# Side-chain changes in an antibody Fv designed against YeeJ

The starting design is an antibody Fv modelled against strands and a neighbouring loop of the Big-1 domain of YeeJ, an inverse autotransporter adhesin from Escherichia coli O157:H7.

Target sequence: EISLAASKDPVIANNNDLTTLTATVADTEGNAIANSEVTFTLPEDVRANFTLGDGGKVVTDTEGKAKVTLKGTKAGAHTVTASMAGGKSEQLVVNFI

Starting design: VH: QVQLQESGPGLVKPSETLSLTCTVSGFSVSDFLLHWVRQAPGKGLEWLGVIYLDGDSYYNTPFTSRLTISVDTSKNQFSLKLSSVTAADTAVYYCARVRNRYFDHWGQGTLVTVSS VL: EIVLTQSPDFQSVTPKEKVTITCRASQSVDYLLHWYQQKPDQSPKLLIKHATTLASGIPSRFSGSGSGTDFTLTINSLEAEDAATYYCQQMFGAVRTFGQGTKLEIK

Structure prediction before any mutation:
Amino acid sequence: EISLAASKDPVIANNNDLTTLTATVADTEGNAIANSEVTFTLPEDVRANFTLGDGGKVVTDTEGKAKVTLKGTKAGAHTVTASMAGGKSEQLVVNFI
Amino acid sequence: QVQLQESGPGLVKPSETLSLTCTVSGFSVSDFLLHWVRQAPGKGLEWLGVIYLDGDSYYNTPFTSRLTISVDTSKNQFSLKLSSVTAADTAVYYCARVRNRYFDHWGQGTLVTVSS
Amino acid sequence: EIVLTQSPDFQSVTPKEKVTITCRASQSVDYLLHWYQQKPDQSPKLLIKHATTLASGIPSRFSGSGSGTDFTLTINSLEAEDAATYYCQQMFGAVRTFGQGTKLEIK
Repeated sequence: EISLAASKDPVIANNNDLTTLTATVADTEGNAIANSEVTFTLPEDVRANFTLGDGGKVVTDTEGKAKVTLKGTKAGAHTVTASMAGGKSEQLVVNFI
Repeated sequence: QVQLQESGPGLVKPSETLSLTCTVSGFSVSDFLLHWVRQAPGKGLEWLGVIYLDGDSYYNTPFTSRLTISVDTSKNQFSLKLSSVTAADTAVYYCARVRNRYFDHWGQGTLVTVSS
Repeated sequence: EIVLTQSPDFQSVTPKEKVTITCRASQSVDYLLHWYQQKPDQSPKLLIKHATTLASGIPSRFSGSGSGTDFTLTINSLEAEDAATYYCQQMFGAVRTFGQGTKLEIK
């Protein structure tokens, strides 16, 4: 399973203020899953307004965590999706002000 | 199982500092943020505040000068201090977990009475 | 500060009736409006998340609607166990707020 959190929310929509998104990946028994690629995305209609660090693709560490930065210019509530191979995903709403 | 448990003294004297700890199990405070909410007897719910992992905090406006919220990730604990308390601060205090911008789990609450 | 105003403050209702509770926000909260149920001497419990989505384990007689500033919680065919206080809550602003609560009593 995937859980998804932000280090800061809300974020200032000035293309400079950052939040760090952390996806935590574990199997059904709660064991961390390392070395798995996680893809972070925003809805297609707002992607040009946001910048994800590392192109939004990172692999999980030994604790099952994948981290990427996010900044942007479009105010409002925006849904970030973290997804993996096999169709597993999780969503987090981040508010830009 | 996800559990949140508030603890601290049930009685605090006026003008002193109220101090509470929220101990959690079944998840890490580094993966989910905790907020504090209180409820005076017979009254509604009142949001108090949060501290994010980057150290930014947001407190409800009436509490900005008296409230300190902290997190200890190594102990998996979340703490609240409210200074200069009066009888108006008598309430049940809850910690609550946020998932995707809603409270999905609440502690059972702890009553704090401010009285001499 | 985003103020949430619920209506009614109190309602005495008969089992199996349809009950409607409203929540109006002083400014848009988009869809970041949630509903909680609180029974006497208990912690609040999530009913509806993101305005319309039923929380896990909540009976289908509960539903939510609305977006922006006007929101509604509906209980179809009320049951005796639904006697409780209901709160709306917004998570759009940095300062979170609750509505004042709606107490339902069963006749």

All structures and outcomes here are computed, and none has been checked by experiment. H: and L: mark the binder's heavy and light chains, target residues have no prefix, and numbering is sequential along each chain.

CDR-H2 lies along the target loop from Ser7 to Pro10, while H:Asp31 forms a salt bridge with Lys65. In CDR-H3, H:Asn100 hydrogen-bonds to the backbone of Val93, and H:Arg99 and H:Arg101 pair with Glu90 and Asp9, respectively. The light chain meets Pro10, Ala77, Val93 and Asn95. Each step makes one change to the current lead, the best design so far, whose finer contacts can vary between comparisons.

## L:Ala94 to Phe

What does changing L:Ala94 to Phe do to binding strength?

Predicted binding strength rises greatly, and this design becomes the current lead. The alanine in CDR-L3 reaches only Pro10, whereas phenylalanine also lies against Ile12 and Ile97. Nearby, L:Phe92 gains contact with Ile97. The ring probably helps by burying a hydrophobic patch that a methyl group is too small to cover.

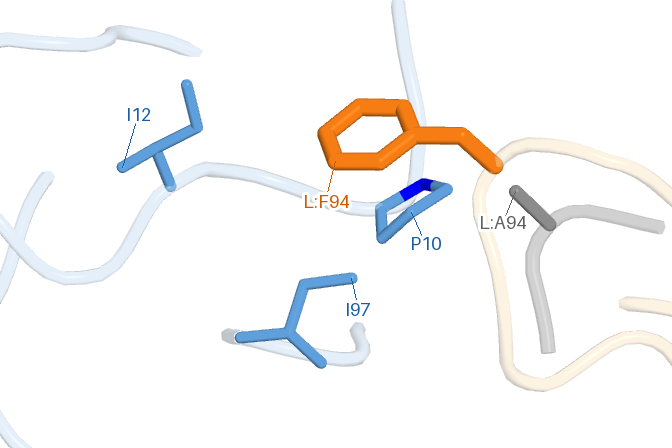
L:Ala94 to Phe, with the old side chain in gray, the new one in orange and target residues Pro10, Ile12 and Ile97 in blue. Dashes in these pictures mark polar contacts in a single prediction; a bond that most other predictions lack is treated as absent in the text.

## H:Asp31 to Tyr

Does changing H:Asp31 to Tyr improve affinity?

No, predicted affinity drops sharply. This CDR-H1 position gives up its salt bridge with Lys65 for packing against that lysine and a hydrogen bond to Glu63. Elsewhere, L:Phe94 loses Ile12. A neutral ring seems a poor substitute for a negative charge beside the lysine, and the aspartate stays.

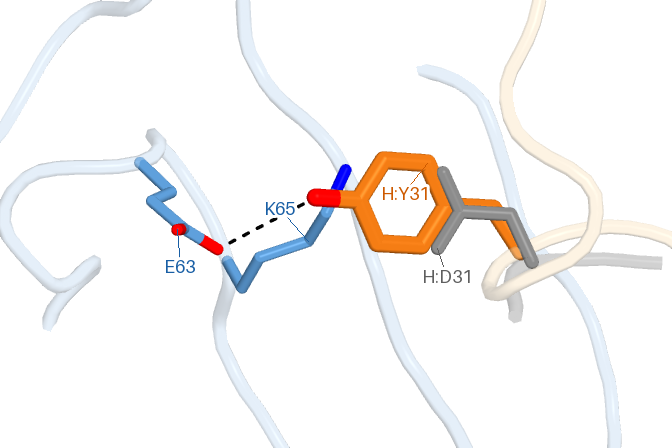
H:Asp31 to Tyr, beside target residues Glu63 and Lys65.

## H:Asn100 to Trp

How would a version differing only by H:Asn100 to Trp compare with the current lead?

Its computed affinity is far lower. The asparagine rests against Leu92 and hydrogen-bonds to the Val93 backbone, but with tryptophan the binder cannot be placed reliably. The bulky ring probably does not fit where a small amide approaches the strand so closely.

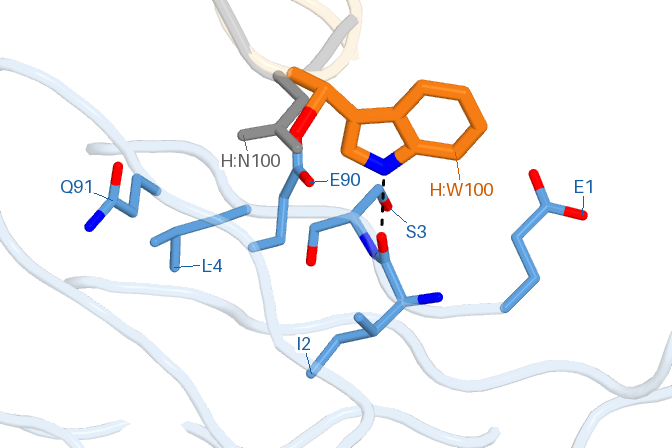
H:Asn100 to Trp, with the old binder overlaid on the new pose near target residues Glu1 to Leu4, Glu90 and Gln91.

## H:Leu33 to Ser

How does changing H:Leu33 to Ser affect binding?

Modelled binding becomes much weaker. The leucine only grazes the stretch from Ala6 to Asp9, and serine grazes less of it. However, H:Leu53 loses its packing and backbone hydrogen bond with Ser7, even as H:Asp31 gains contacts with Thr22 and Lys67. H:Leu33 may therefore matter indirectly, by supporting the neighbouring binder loop.

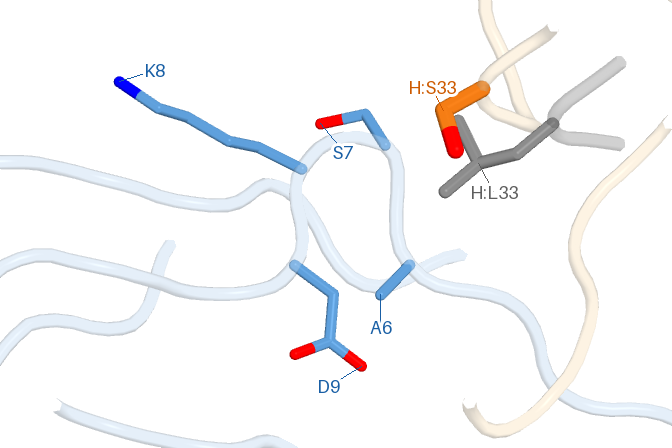
H:Leu33 to Ser, with target residues Ala6, Ser7, Lys8 and Asp9.

## L:Leu32 to Ile

Is affinity improved by changing L:Leu32 to Ile?

No, it is predicted to fall steeply. In this comparison the CDR-L1 leucine touches Asn95, while isoleucine reaches Ala77 and Val93 too. Yet H:Leu53 lets go of Ser7, and L:Phe94 of Ile12. Branching closer to the backbone may nudge the whole binder, adding local contact at a cost elsewhere.

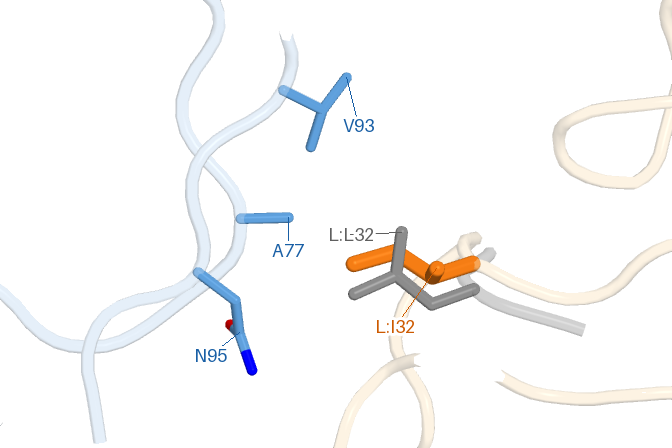
L:Leu32 to Ile, with target residues Ala77, Val93 and Asn95.

## L:Gly93 to Ile

If the only difference is L:Gly93 to Ile, how does affinity compare?

Expected affinity is far below that of the current lead. The glycine merely brushes Pro10, yet the isoleucine version has no dependable modelled position on the target. Direct contacts do not explain this. CDR-L3 may need glycine's small size or backbone freedom between L:Phe92 and L:Phe94.

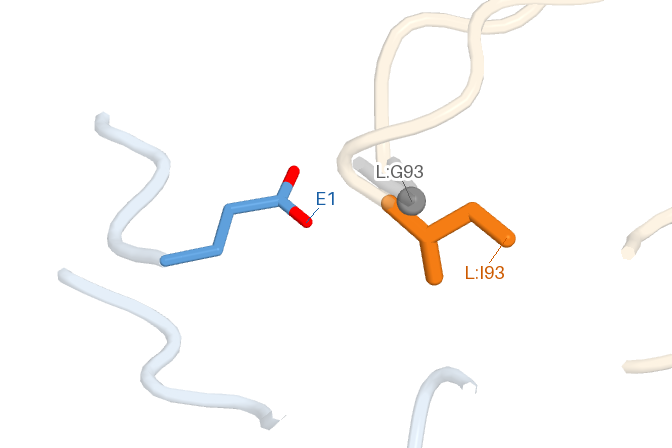
L:Gly93 to Ile, with the old binder overlaid on the new pose and target residue Glu1 drawn.

## H:Leu53 to Phe

What effect does changing H:Leu53 to Phe have on binding strength?

Predicted binding strength decreases. The leucine in CDR-H2 lies against Ser7, and their backbones share a hydrogen bond. Phenylalanine keeps the packing without that bond, although new hydrogen bonds appear from H:Arg101 to Val93 and from L:Asp30 to Ala77. The larger, flat ring may suit this spot less well.

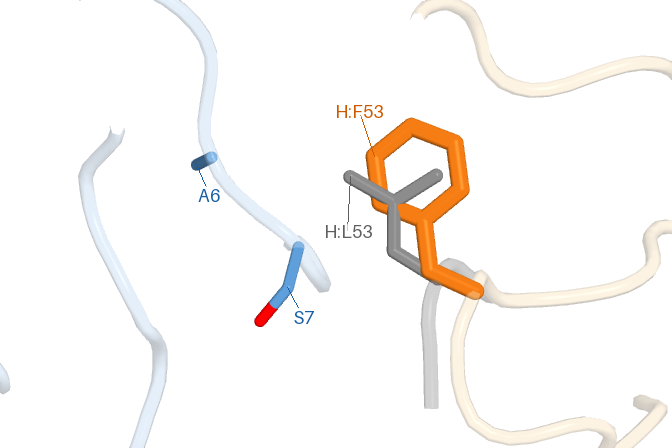
H:Leu53 to Phe, beside target residues Ala6 and Ser7.

## H:Leu53 to Gln

Does changing H:Leu53 to Gln raise affinity?

No, computed affinity drops. Glutamine preserves both the packing and the backbone hydrogen bond with Ser7, so the contacts offer no clear explanation. Keeping that bond is evidently not enough, and leucine's shape or nonpolar character may contribute in its own right.

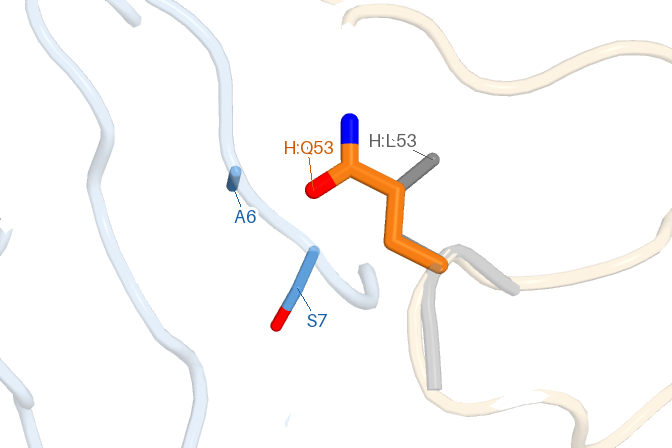
H:Leu53 to Gln, beside target residues Ala6 and Ser7.

## L:Phe94 to Trp

How does a version carrying L:Phe94 to Trp compare with the current lead?

Its predicted affinity is probably lower, so phenylalanine stays. Both rings cover Pro10, Ile12 and Ile97, but with tryptophan the neighbouring L:Phe92 loses Ile97. Phenylalanine seems large enough for this patch, and extra bulk may only crowd its neighbour.

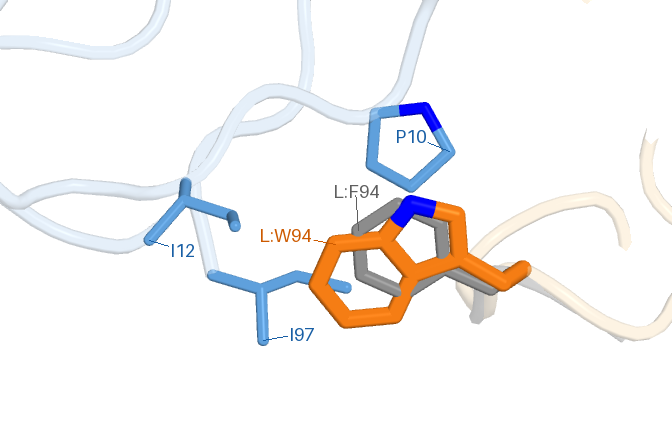
L:Phe94 to Trp, with target residues Pro10, Ile12 and Ile97.

## H:Asp31 to Gln

What happens to binding strength on changing H:Asp31 to Gln?

It decreases in the prediction. Glutamine rests against Thr24 and makes no salt bridge with Lys65. Some contacts appear elsewhere, including H:Phe32 against Ser3, while L:Phe94 loses Ile12. Since tyrosine and glutamine both remove the charge and both fare worse, the pairing with Lys65 probably matters.

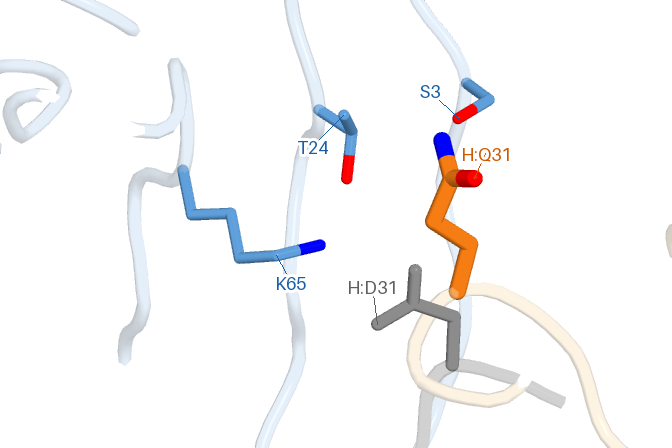
H:Asp31 to Gln, with target residues Ser3, Thr24 and Lys65.

## L:His50 to Met

Does changing L:His50 to Met improve affinity for the target?

Yes, predicted affinity improves slightly, and the change joins the current lead. The histidine in CDR-L2 hardly reaches Val93, whereas methionine settles against it. A flexible, nonpolar side chain is a plausible match for the valine, and the other contacts are undisturbed.

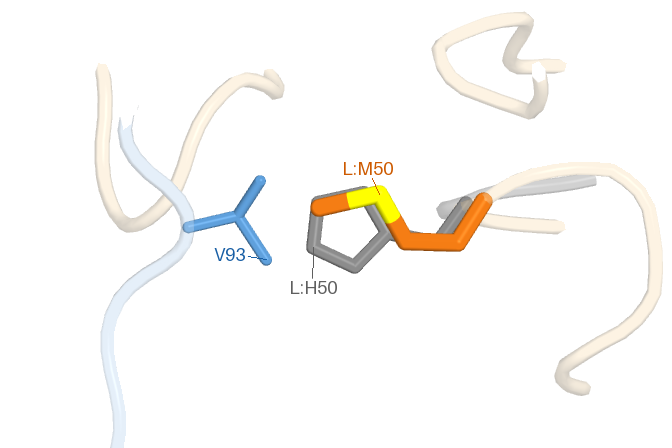
L:His50 to Met, beside target residue Val93.

## L:Leu32 to Asn

With L:Leu32 to Asn as the sole difference, where does affinity stand?

Modelled affinity is far lower than the current lead's. Leucine here lies against Ala77 and Asn95, and the asparagine version yields no trustworthy placement. With both a polar replacement and isoleucine faring badly, the position appears to need leucine's particular nonpolar shape.

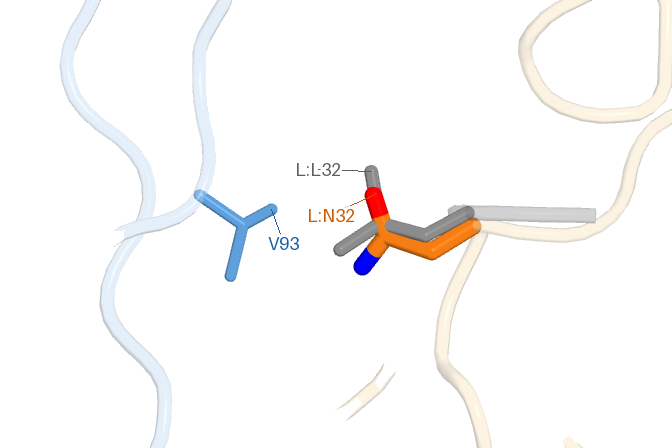
L:Leu32 to Asn, with the old binder overlaid on the new pose and target residue Val93 drawn.

## L:Asp30 to Met

How does binding respond to changing L:Asp30 to Met?

Predicted binding weakens. The aspartate scarcely meets Ala77, while methionine packs against both Gly76 and Ala77, and L:Tyr31 gains contact with Val93. Across the interface, H:Arg101 loses its packing against Asp9. These contacts do not clearly account for the decline, but they show that added packing need not improve a design.

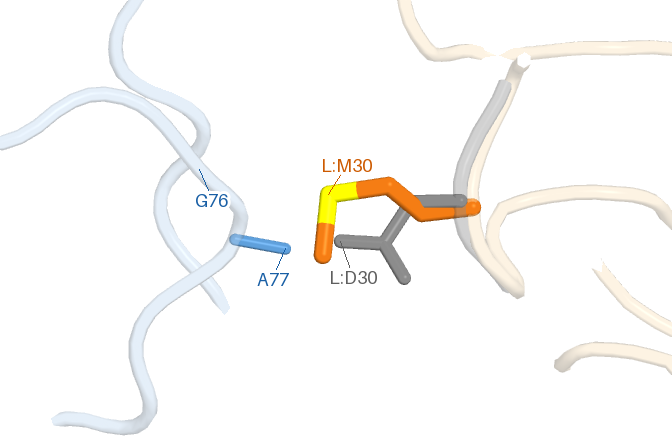
L:Asp30 to Met, with target residues Gly76 and Ala77.

## L:Gly93 to Val

Does affinity benefit from changing L:Gly93 to Val?

No, computed affinity falls a long way. Glycine's contact with Pro10 is marginal, but with valine the binder's position becomes uncertain, as it does with isoleucine. Both replacements branch next to the backbone, which may be hard for this part of CDR-L3 to accommodate.

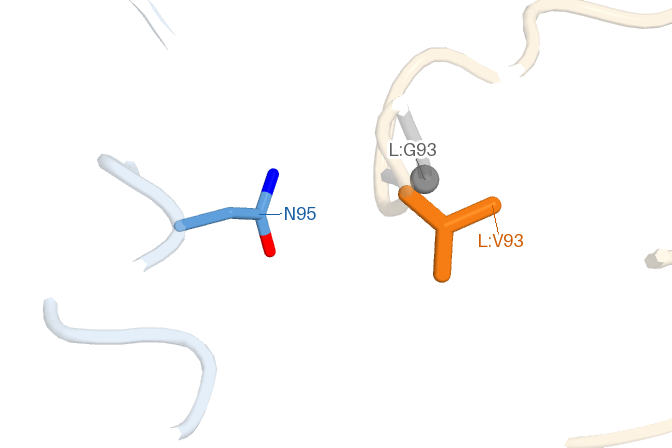
L:Gly93 to Val, with the old binder overlaid on the new pose and target residue Asn95 drawn.

## H:Arg101 to Ser

How would affinity compare in a version differing only by H:Arg101 to Ser?

It is predicted to be slightly higher, and this version becomes the current lead. Arginine packs against Asp9 and Val93 and forms a salt bridge with Asp9. Serine simply hydrogen-bonds to Asp9, and the bridge from H:Arg99 to Glu90 also disappears. The contacts alone do not explain the gain, though a short polar group may satisfy Asp9 without the cost of confining a long, charged side chain.

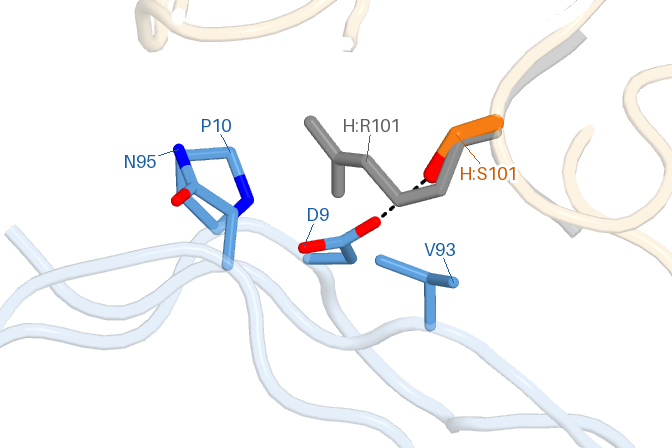
H:Arg101 to Ser, with target residues Asp9, Pro10, Val93 and Asn95.

## L:Gly93 to Ser

What is the impact of changing L:Gly93 to Ser?

Expected binding strength decreases. Glycine skims Pro10 and Ile97, while serine skims Asn95 and the binder shifts on the target. H:Phe32 and H:Leu33 gain packing, but H:Leu53 loses its hold on Ser7 and H:Asn100 leaves Leu92. Even a small side chain here seems to disturb how the whole Fv sits.

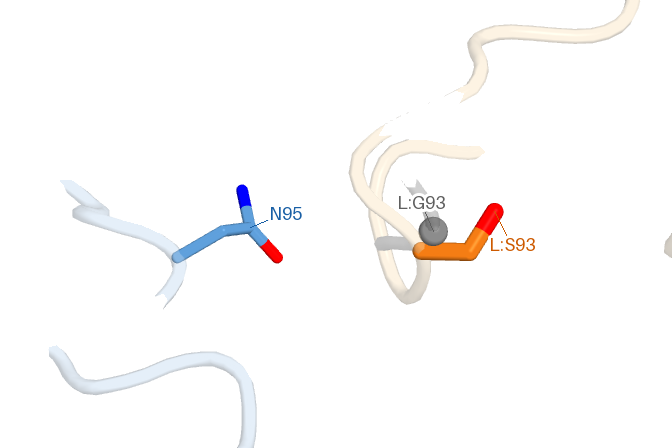
L:Gly93 to Ser, with the old binder overlaid on the new pose and target residue Asn95 drawn.

## H:Asn100 to Phe

Can changing H:Asn100 to Phe improve affinity?

No, predicted affinity drops heavily. Asparagine fits against Leu92 and bonds to the Val93 backbone, whereas the phenylalanine version cannot be positioned with any certainty. As with tryptophan, the likely trouble is an aromatic ring taking the place of a compact hydrogen-bonding amide.

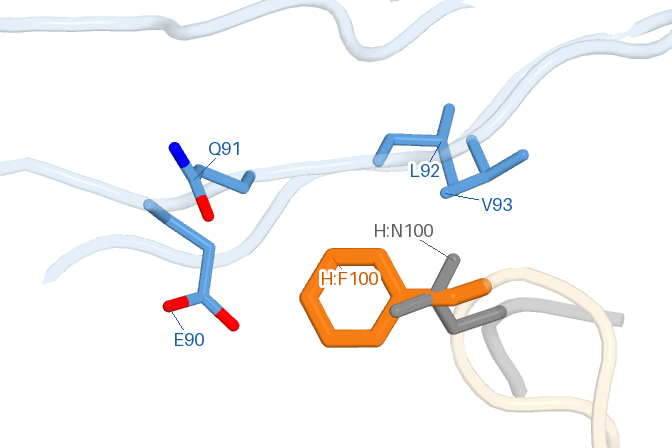
H:Asn100 to Phe, with target residues Glu90, Gln91, Leu92 and Val93.

## H:Leu53 to Ser

Where does a version with H:Leu53 to Ser stand against the current lead?

Its modelled affinity is probably lower, and leucine stays. Serine retains the packing and backbone hydrogen bond with Ser7, and the binder adds contacts with Leu4, Ala5 and Asp9, so the contacts leave the result unexplained. Taken with phenylalanine and glutamine, it suggests a preference for a medium-sized aliphatic side chain.

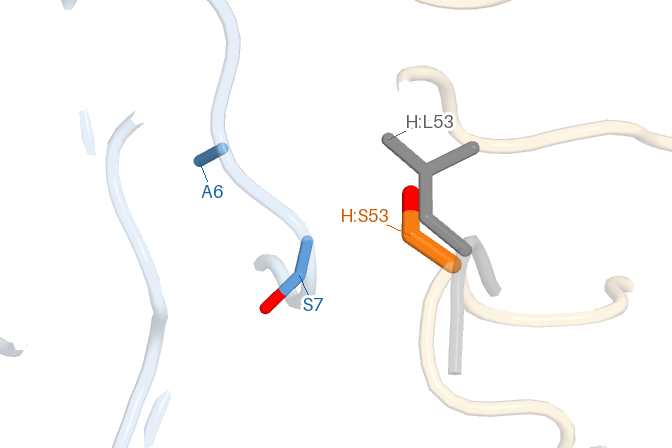
H:Leu53 to Ser, beside target residues Ala6 and Ser7.

## Which design comes out best?

The best design carries L:Ala94 to Phe, L:His50 to Met and H:Arg101 to Ser. It is predicted to bind far better than the starting design, and its interface is modelled with moderate confidence.

Final design: VH: QVQLQESGPGLVKPSETLSLTCTVSGFSVSDFLLHWVRQAPGKGLEWLGVIYLDGDSYYNTPFTSRLTISVDTSKNQFSLKLSSVTAADTAVYYCARVRNSYFDHWGQGTLVTVSS VL: EIVLTQSPDFQSVTPKEKVTITCRASQSVDYLLHWYQQKPDQSPKLLIKMATTLASGIPSRFSGSGSGTDFTLTINSLEAEDAATYYCQQMFGFVRTFGQGTKLEIK

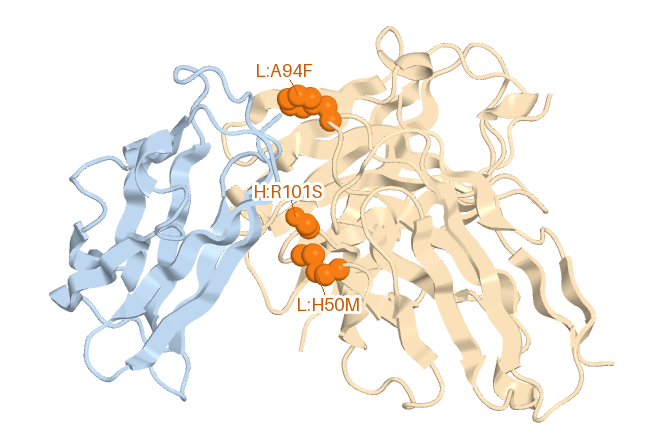
The whole final complex, with the target in pale blue, the binder in pale orange and the side chains that differ from the start as orange spheres.

## What does this target want from a binder?

The predictions favor covering Pro10, Ile12 and Ile97 with an aromatic ring. L:Phe94 does this and brings the largest gain, while tryptophan is probably too large. They also favor nonpolar packing nearby, with L:Met50 and L:Tyr31 against Val93, L:Leu32 against Ala77 and Asn95, and L:Phe92 against Asn95 and Ile97.

On the heavy chain, they favor compact polar partners: a negative H:Asp31 for Lys65, the amide of H:Asn100 for the Val93 backbone and, by a small margin, the hydroxyl of H:Ser101 for Asp9. H:Leu53 is the preferred residue where the binder's backbone pairs with Ser7.

They weigh against aromatic rings in place of H:Asn100, neutral replacements for H:Asp31, methionine in place of L:Asp30, and even as mild a change as L:Leu32 to Ile. They also favor leaving L:Gly93 and H:Leu33 alone, since both make little contact themselves yet appear to keep the contacting loops in position.